Biochemist: The target is an arginine repressor from Bacilli: MKKSERLDLIKKIVLSHDIETQHELLALLKEQGLELTQATISRDMNEIGIVKIPSGSGPYIYGLSQDSGKKITQRPLSIRSSILSISEKNQGLKQHLYLKVVPGNAMVMKRYLYTDFAERIFGVIEDDDSILLLAKTEADADYIRDEVSRWVTNKSS

The starting minibinder is: SLLEELTELFDRFDRASSPPGNPQGEMNRMTDFLEQAEAGELTEEELEAAAEQMRQYAEEREAEAAQ

Here is the predicted structure of the unmutated complex.
């Protein structure tokens, strides 16, 4: 397998799995028919820019660094997993969404929310670990809540 | 074998790895040890010294993660 193909496979697996250790990554690669040494995988991960990042309330997992110098047109799975909870709709707050996120990820998550839902958002305020989103209409809030809730539900209750 | 022990010590450090601190320096040094060991470039005495240093790295990292 060429080096470029190997690096692409490593990146693909890291973006699609919650991986805590390089040993776990080696096991997944072996399932794909690629046996690497510990030193090789460590060097490949360093070359790609794979680092440990927060995974919500769980352990740190491997993901891509924001400062790797590569533009990613798709939102990485690790950023979606940064959402810990989303507020339920209620009678007095039909246009408001309150999101809890992994500390330090609120600003990046705000950017992604604007990327996906810009025409539906009136405004967003964030601090380190929370986001308050005001949608333009109740229907816009419902749409955003439905889309974002699938991100949280896929990570167990 | 000593190579297997080095690999297990790397995994032990990696499993305990979390912020705080900057573990990249330790990971780079351990990667260098593993590469040399995999290439057969280390004597048994050098392998034992590398294992001792990597064990110290893992123990320190585990203590930090437990805080």
């Amino acid at each position: 397998m060429k080096k470029s193909e190997r690096l692409d496979l490593i990146k693909k697996i890291v973006l699609s799995h919650d991986i805590e250790t390089q040993h776990e990554l080696l096991a997944l690669l072996k399932e794909q028919g690629l046996e690497l040494t510990q030193a090789t995988i460590s060097r490949d991960m360093n070359e790609i820019g794979i680092v440990k990042i927060p995974s919500g309330s769980g352990p740190y997992i491997y993901g891509l660094s924001q400062d790797s110098g590569k533009k990613i047109t798709q939102r990485p799975l690790s950023i979606r997993s940064s959402i810990l909870s989303i507020s339920e709709k209620n009678q007095g707050l039909k246009q408001h969404l309150y999101l809890k996120v992994v500390p330090g990820n609120a600003m990046v998550m705000k950017r992604y929310l604007y990327t996906d839902f810009a025409e539906r958002i009136f405004g967003v305020i964030e601090d380190d670990d929370s986001i308050l989103l005001l949608a333009k209409t109740e229907a816009d809030a419902d749409y955003i809540r439905d889309e974002v809730s699938r991100w949280v539900t896929n990570k167990s209750s | 074998s000593l190579l297997e022990e080095l690999t297990e010590l790397f995994d032990r450090f990696d499993r305990a790895s979390s912020p705080p601190g900057n573990p990249q320096g330790e990971m780079n040094r351990m990667t260098d040890f593993l590469e040399q060991a995999e290439a057969g470039e280390l004597t048994e005495e050098e392998l034992e010294a590398a294992a001792e240093q990597m064990r110290q790295y893992a123990e320190e990292r585990e203590a930090e993660a437990a805080q």

Where do they meet?

Structural biologist: On the binder's first helix, Phe10 lies against target Gln22 and Gln38, while Asp14 reaches target Lys52 and Tyr62. On its second, Thr31 sits against target Ala39, Ser42 and Arg43, and Asp32 and Glu35 pair with that arginine. All structures and binding effects here are a model's educated guesses, not measurements.

Biochemist: Binder Arg15 rests on target Thr21, and loop residue Ser18 on target Tyr60. Is R15M+S18T a gain, a loss or neutral?

Structural biologist: A predicted loss. Both replacements keep those partners, so the contacts don't explain it, though losing a positive charge near target Glu20 might.

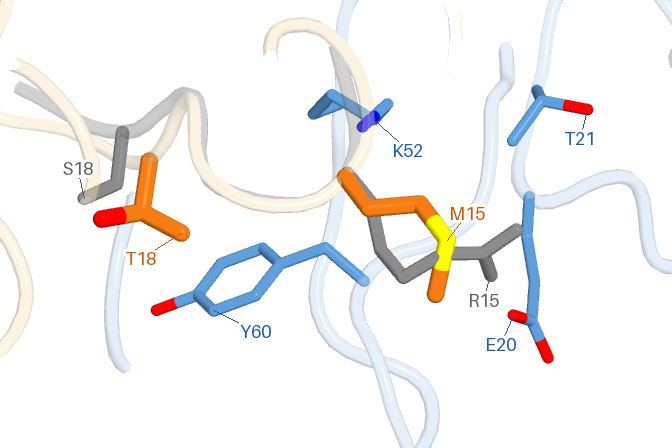
R15M+S18T near target Glu20, Thr21, Lys52 and Tyr60, with old side chains gray, new ones orange and target residues blue. Dashes in these pictures mark polar contacts in a single prediction; only those that persist from model to model count as bonds in the text.

Biochemist: Binder Asn28, in helix 2, and Glu41, in a loop, have no steady partners. Would N28D+E41L hurt?

Structural biologist: No, binding probably stays the same. Asp28 grazes target Asn46, Leu41 finds nothing, and binder Glu38 picks up target Ala39. We keep the starting design as the parent sequence.

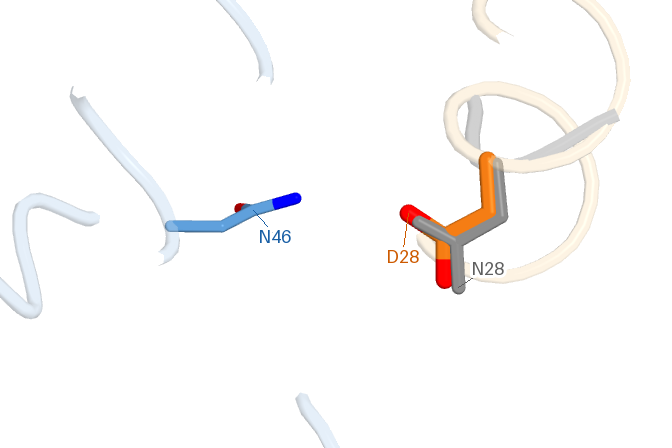
N28D beside target Asn46.

Biochemist: Besides Ser18 on target Tyr60, the binder has Leu34 against target Gln38 and Glu38 hydrogen-bonded to target Thr37. What's the likely effect of S18D+L34T+E38L?

Structural biologist: Likely a large loss, with no reliable pose. Threonine offers less greasy surface and leucine cannot make that hydrogen bond, but the causes can't be separated.

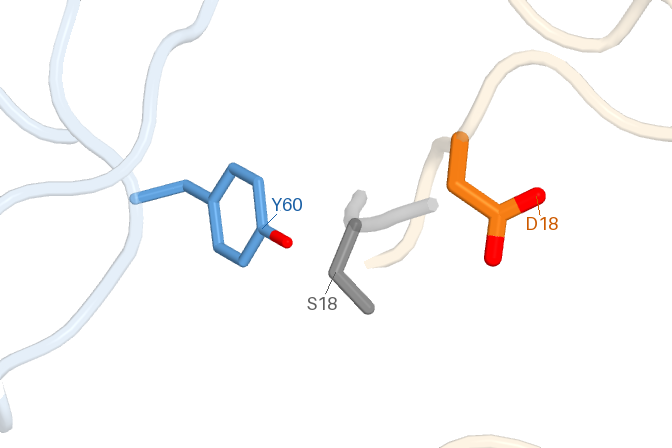
S18D laid onto the parent's pose, near target Tyr60.

Biochemist: Binder Asp14 bonds to target Lys52, Tyr62 and the Gln22 backbone, Glu35 pairs with target Arg43, and Pro19 is free. Is D14N+P19E+E35P an upgrade?

Structural biologist: No, a steep predicted downgrade, and the binder's placement becomes uncertain. Two salt-bridging charges disappear, and proline probably disrupts helix 2.

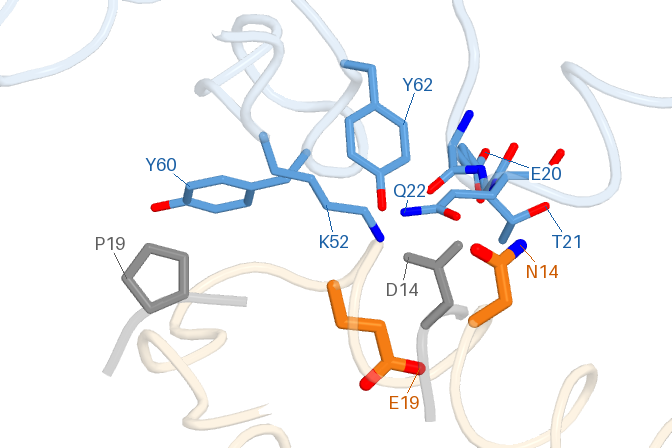
D14N+P19E laid onto the parent's pose, near target Thr21, Lys52, Tyr60 and Tyr62.

Biochemist: Does F10Q+R15N+M27V+E35D outperform the parent sequence? Phe10, Arg15 and Glu35 hold their original contacts, and binder Met27 skims target Gln22 and Tyr62.

Structural biologist: No, it is predicted to underperform badly, with no trustworthy pose. Losing the aromatic ring or shortening the acid that reaches target Arg43 could each contribute.

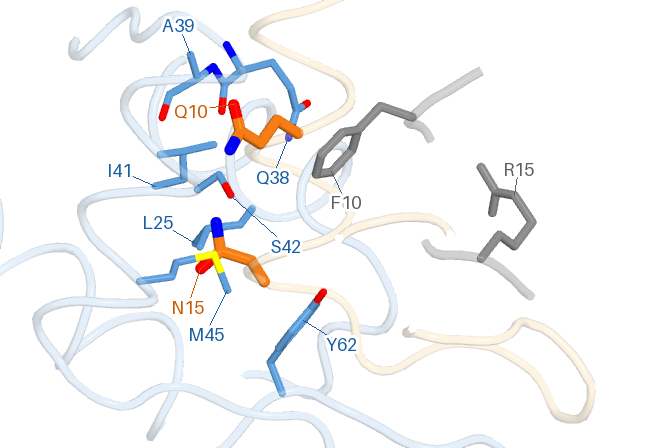
F10Q+R15N laid onto the parent's pose, with target Gln38, Ser42 and Tyr62.

Biochemist: Binder Glu4 and Leu9, in helix 1, and Ser17, just beyond, lack steady target contacts. How would you label E4D+L9G+S17M?

Structural biologist: A predicted loss, without a dependable pose. Glycine may destabilize the helix that presents Phe10 and Asp14.

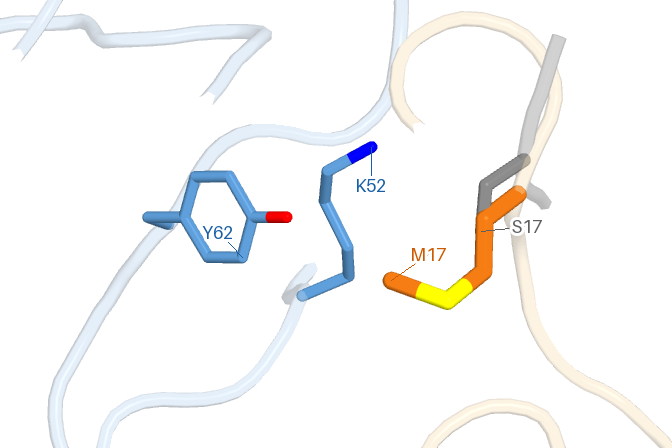
S17M near target Lys52 and Tyr62.

Biochemist: Binder loop residue Pro20 has no steady partner, like Asn28. Is P20D+N28D likely to hurt?

Structural biologist: No, it should help, and this mutant becomes the parent sequence. Asp20 brushes target Tyr60 and Asp28 target Asn46. The binder's Ser17 backbone now bonds to target Lys52, although its Glu38 loses the bond to target Thr37. Since N28D appeared in a neutral mutant, I suspect P20D lets the loop settle, but it isn't isolated.

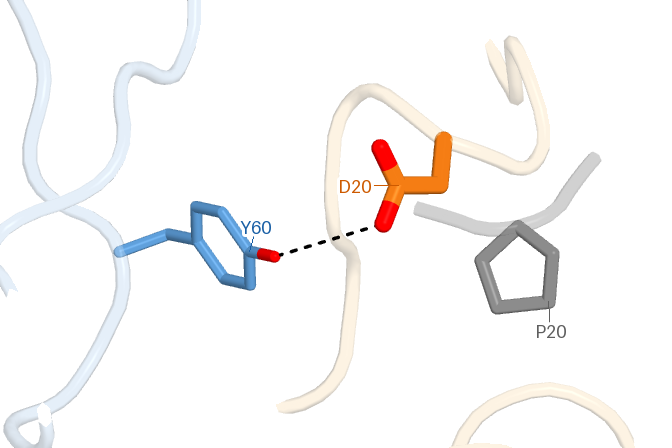
P20D beside target Tyr60.

Biochemist: Binder Arg29, in helix 2, and Tyr57 and Arg61, in helix 3, make no lasting target contact. What should R29Q+Y57F+R61Q do?

Structural biologist: Likely improve binding, so we carry it forward. The new residues also stay clear, but binder Asp11 meets target His23 and Glu38 regains its bond to target Thr37. The effect looks indirect, perhaps from shedding positive charge against a partner rich in basic residues.

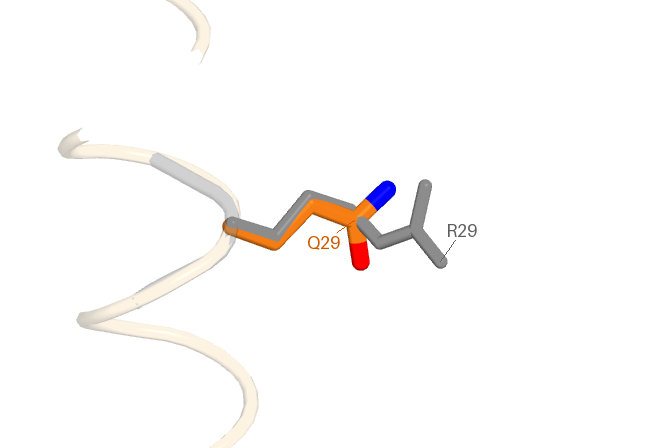
R29Q, with no target residue close enough to draw.

Biochemist: Binder Arg15 now also pairs with target Glu20 and Glu24, while the binder's loop residue Gln24 grazes target Asn46. Is R15N+Q24E an upgrade?

Structural biologist: No, a major predicted downgrade, with no convincing pose. Short, neutral asparagine cannot replace those salt bridges, a plausible cause given that every mutant lacking Arg15 fares worse.

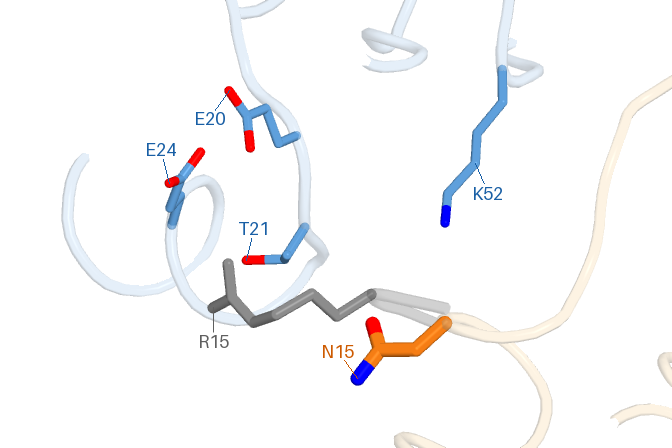
R15N near target Glu20, Thr21, Glu24 and Lys52.

Biochemist: Binder Thr31, Asp32, Leu34 and Glu38 grip the target from Thr37 to Arg43. Does T31N+D32M+L34I+E38K beat the parent sequence?

Structural biologist: No, it falls far short in the prediction. The pose shifts, and Asn31 still bonds to target Ser42, but the other three disengage. Both salt bridges to target Arg43 vanish, suggesting this face needs its acids.

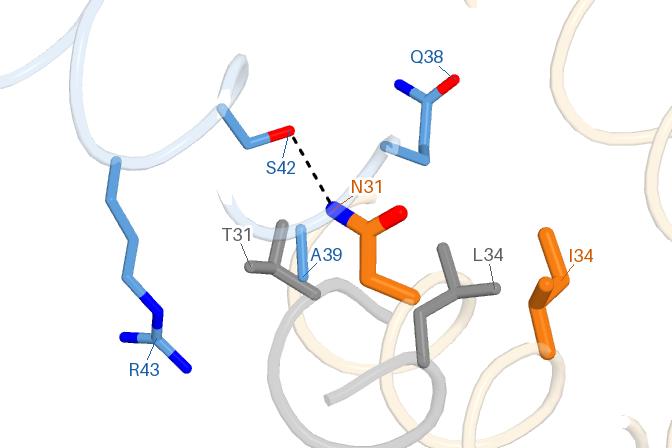
T31N+L34I beside target Gln38, Ala39, Ser42 and Arg43.

Biochemist: Binder Asp14 pairs with target Lys52, Gln24 skims target Asn46, and Leu34 leans on target Gln38. Gain, loss or neutral for D14E+Q24E+L34I?

Structural biologist: A large predicted loss. Ile34 keeps its partner and Glu24 grazes target Leu77. Glu14 retains the hydrogen bonds but loses the salt bridge, and binder Asp32 parts from target Arg43. Glutamate's extra carbon may push the binder out of register.

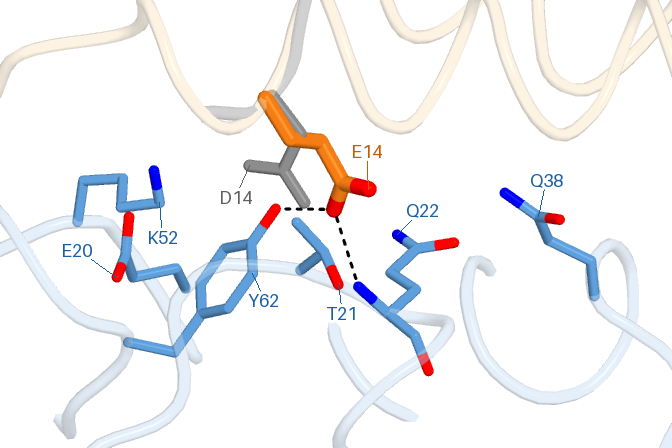
D14E, overlaid near target Thr21, Gln22, Lys52 and Tyr62.

Biochemist: Binder Thr31 hydrogen-bonds to target Ser42, and Glu38 to target Thr37. Would T31Y+E38Q hurt?

Structural biologist: Yes, probably severely. Tyr31 bonds to target Gln22 instead, Gln38 on the binder lets go, and the shifted pose costs binder Asp32 and Leu34 their contacts. Tyrosine may be too bulky here.

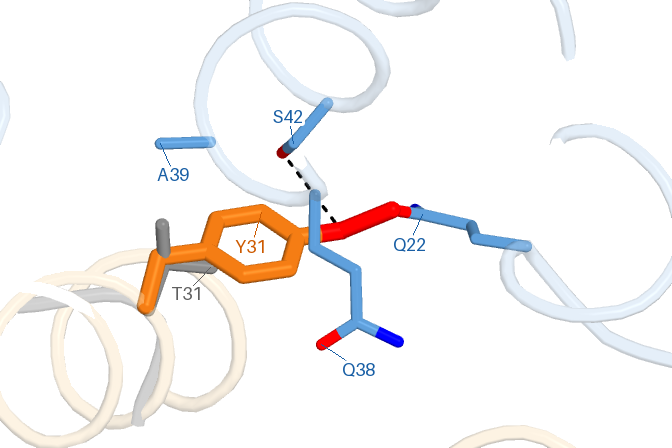
T31Y, overlaid near target Gln22, Gln38, Ala39 and Ser42.

Biochemist: Binder Gln36, in helix 2, has no steady partner. What's the likely effect of Q36L?

Structural biologist: Likely a gain, and it joins the parent sequence. Leu36 settles against target Val108 and Tyr112. As the pose shifts, the binder's Glu41 backbone bonds to target Arg111 and its Glu46 meets target Met107. This mutation stands alone, so it earns the credit, presumably by covering a hydrophobic patch that suits glutamine poorly.

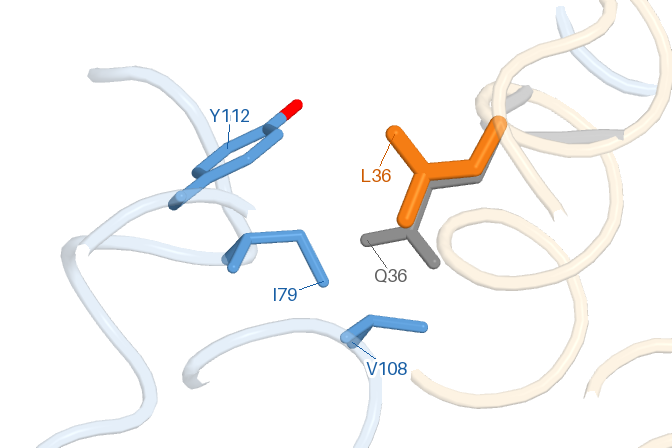
Q36L, overlaid near target Ile79, Val108 and Tyr112.

Biochemist: Binder Thr7 grazes target Gln38, Ser18 rests on target Tyr60, and the Ser17 and Glu41 backbones bond to target Lys52 and Arg111, respectively. Is T7L+S17M+S18P+E41L an upgrade?

Structural biologist: Yes, a predicted upgrade, which we keep. Leu7 presses on target Gln38, and Met17 adds side-chain contact with target Lys52 while keeping the backbone bond. Pro18 and Leu41 touch only lightly, but binder Pro19 moves onto target Ile53 and Pro54. Better packing and a stiffer loop are plausible reasons, with the credit shared.

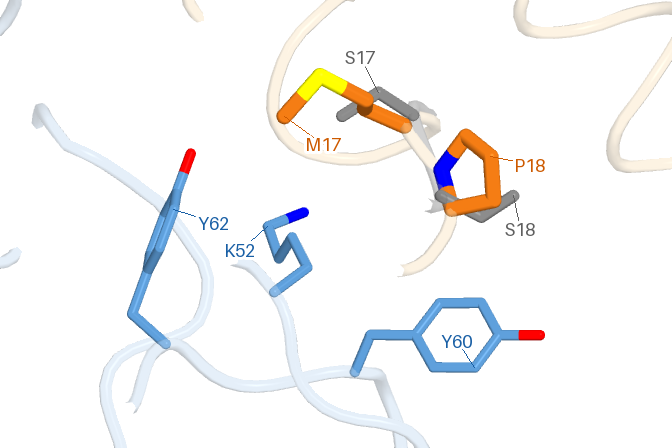
S17M+S18P near target Lys52, Tyr60 and Tyr62.

Biochemist: Binder Asp14 retains its network, and Gln29 skims target Pro103, Gly104 and Asn105. Does D14E+Q29F outperform the parent sequence?

Structural biologist: No, it is predicted to do far worse, and no pose is credible. Phe29 could contribute, but a second setback with glutamate suggests position 14 needs aspartate's length as well as its charge.

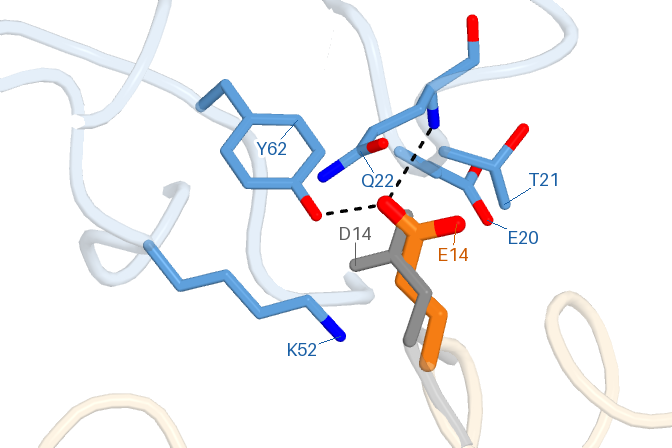
D14E near target Thr21, Gln22, Lys52 and Tyr62.

Biochemist: Binder loop residue Asn22 has no steady partner. How would you label N22I?

Structural biologist: A predicted loss. Ile22 reaches target Val51, but binder Asp11, Arg15 and Met17 lose bonds to target Thr21, Glu24 and Lys52, respectively. One greasy contact apparently comes at the expense of several polar ones.

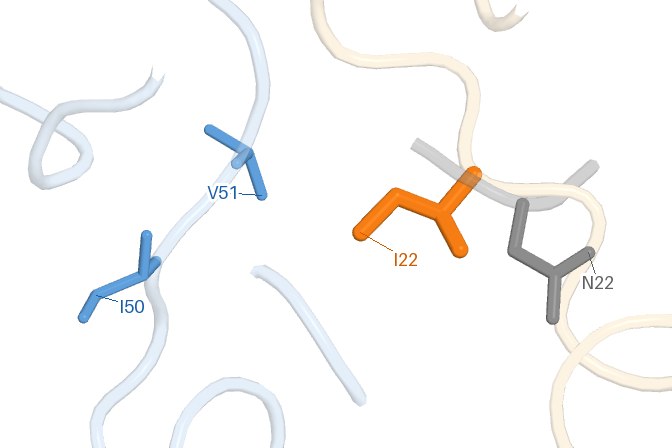
N22I beside target Ile50 and Val51.

Biochemist: Binder Phe10 lies on target Gln22 and Gln38, Pro18 brushes target Lys52 and Tyr60, and Glu38 bonds to target Thr37 and the adjoining backbone. Would F10R+P18I+E38D hurt?

Structural biologist: Yes, the expected loss is large. Arg10 bonds to target Gln38 but leaves target Gln22, and Ile18 rests on target Tyr60. Asp38 detaches, perhaps too short to reach, and binder Asp32 loses target Arg43.

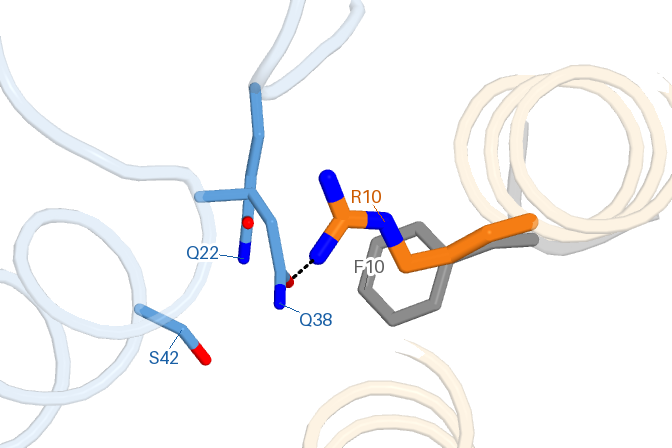
F10R near target Gln22, Gln38 and Ser42.

Biochemist: Which design comes out best?

Structural biologist: The one combining P20D+N28D, R29Q+Y57F+R61Q, Q36L and T7L+S17M+S18P+E41L. It is predicted to bind far better than the start, with a confidently modelled interface: SLLEELLELFDRFDRAMPPDGNPQGEMDQMTDFLELAEAGLLTEEELEAAAEQMRQFAEEQEAEAAQ

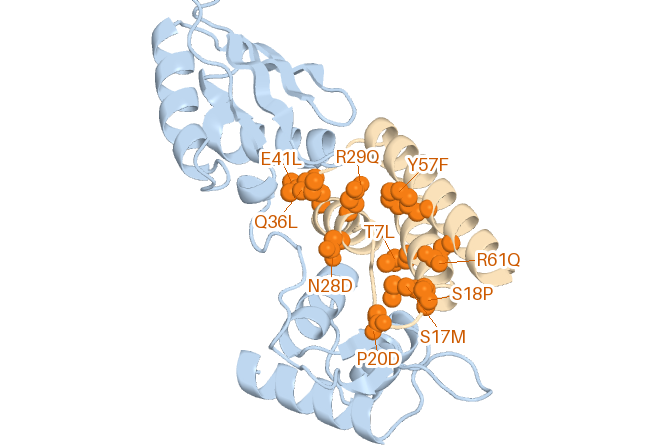
The final complex, with the target pale blue, the binder pale orange and side chains that differ from the start as orange spheres.

Biochemist: So what does this target want?

Structural biologist: On binder helix 1, the predictions favor aromatic Phe10 against target Gln22 and Gln38, short Asp14 at target Lys52 and Tyr62, and Arg15 between target Glu20 and Glu24. In the loop, they favor Met17 on target Lys52 and Pro19 on target Ile53, Pro54 and Tyr60.

On helix 2, they favor compact Thr31 at target Ser42, leucine at 34 on target Gln38, and long, acidic Glu38 at target Thr37. Binder acids complement the target's basic residues: Asp32 and Glu35 meet Arg43, Asp28 meets Arg75, and Glu46, from helix 3, meets Lys110 and Arg111. Binder Phe33 and Leu36 cover the target's hydrophobic patch of Met107, Val108 and Tyr112.

The predictions disfavor resizing or neutralizing the anchoring charges, bulk at binder position 31, isoleucine at 22, and glycine or proline within the binding helices. Most of these lessons rest on combined mutations, so the clearest are the predicted gain from Q36L and loss from N22I.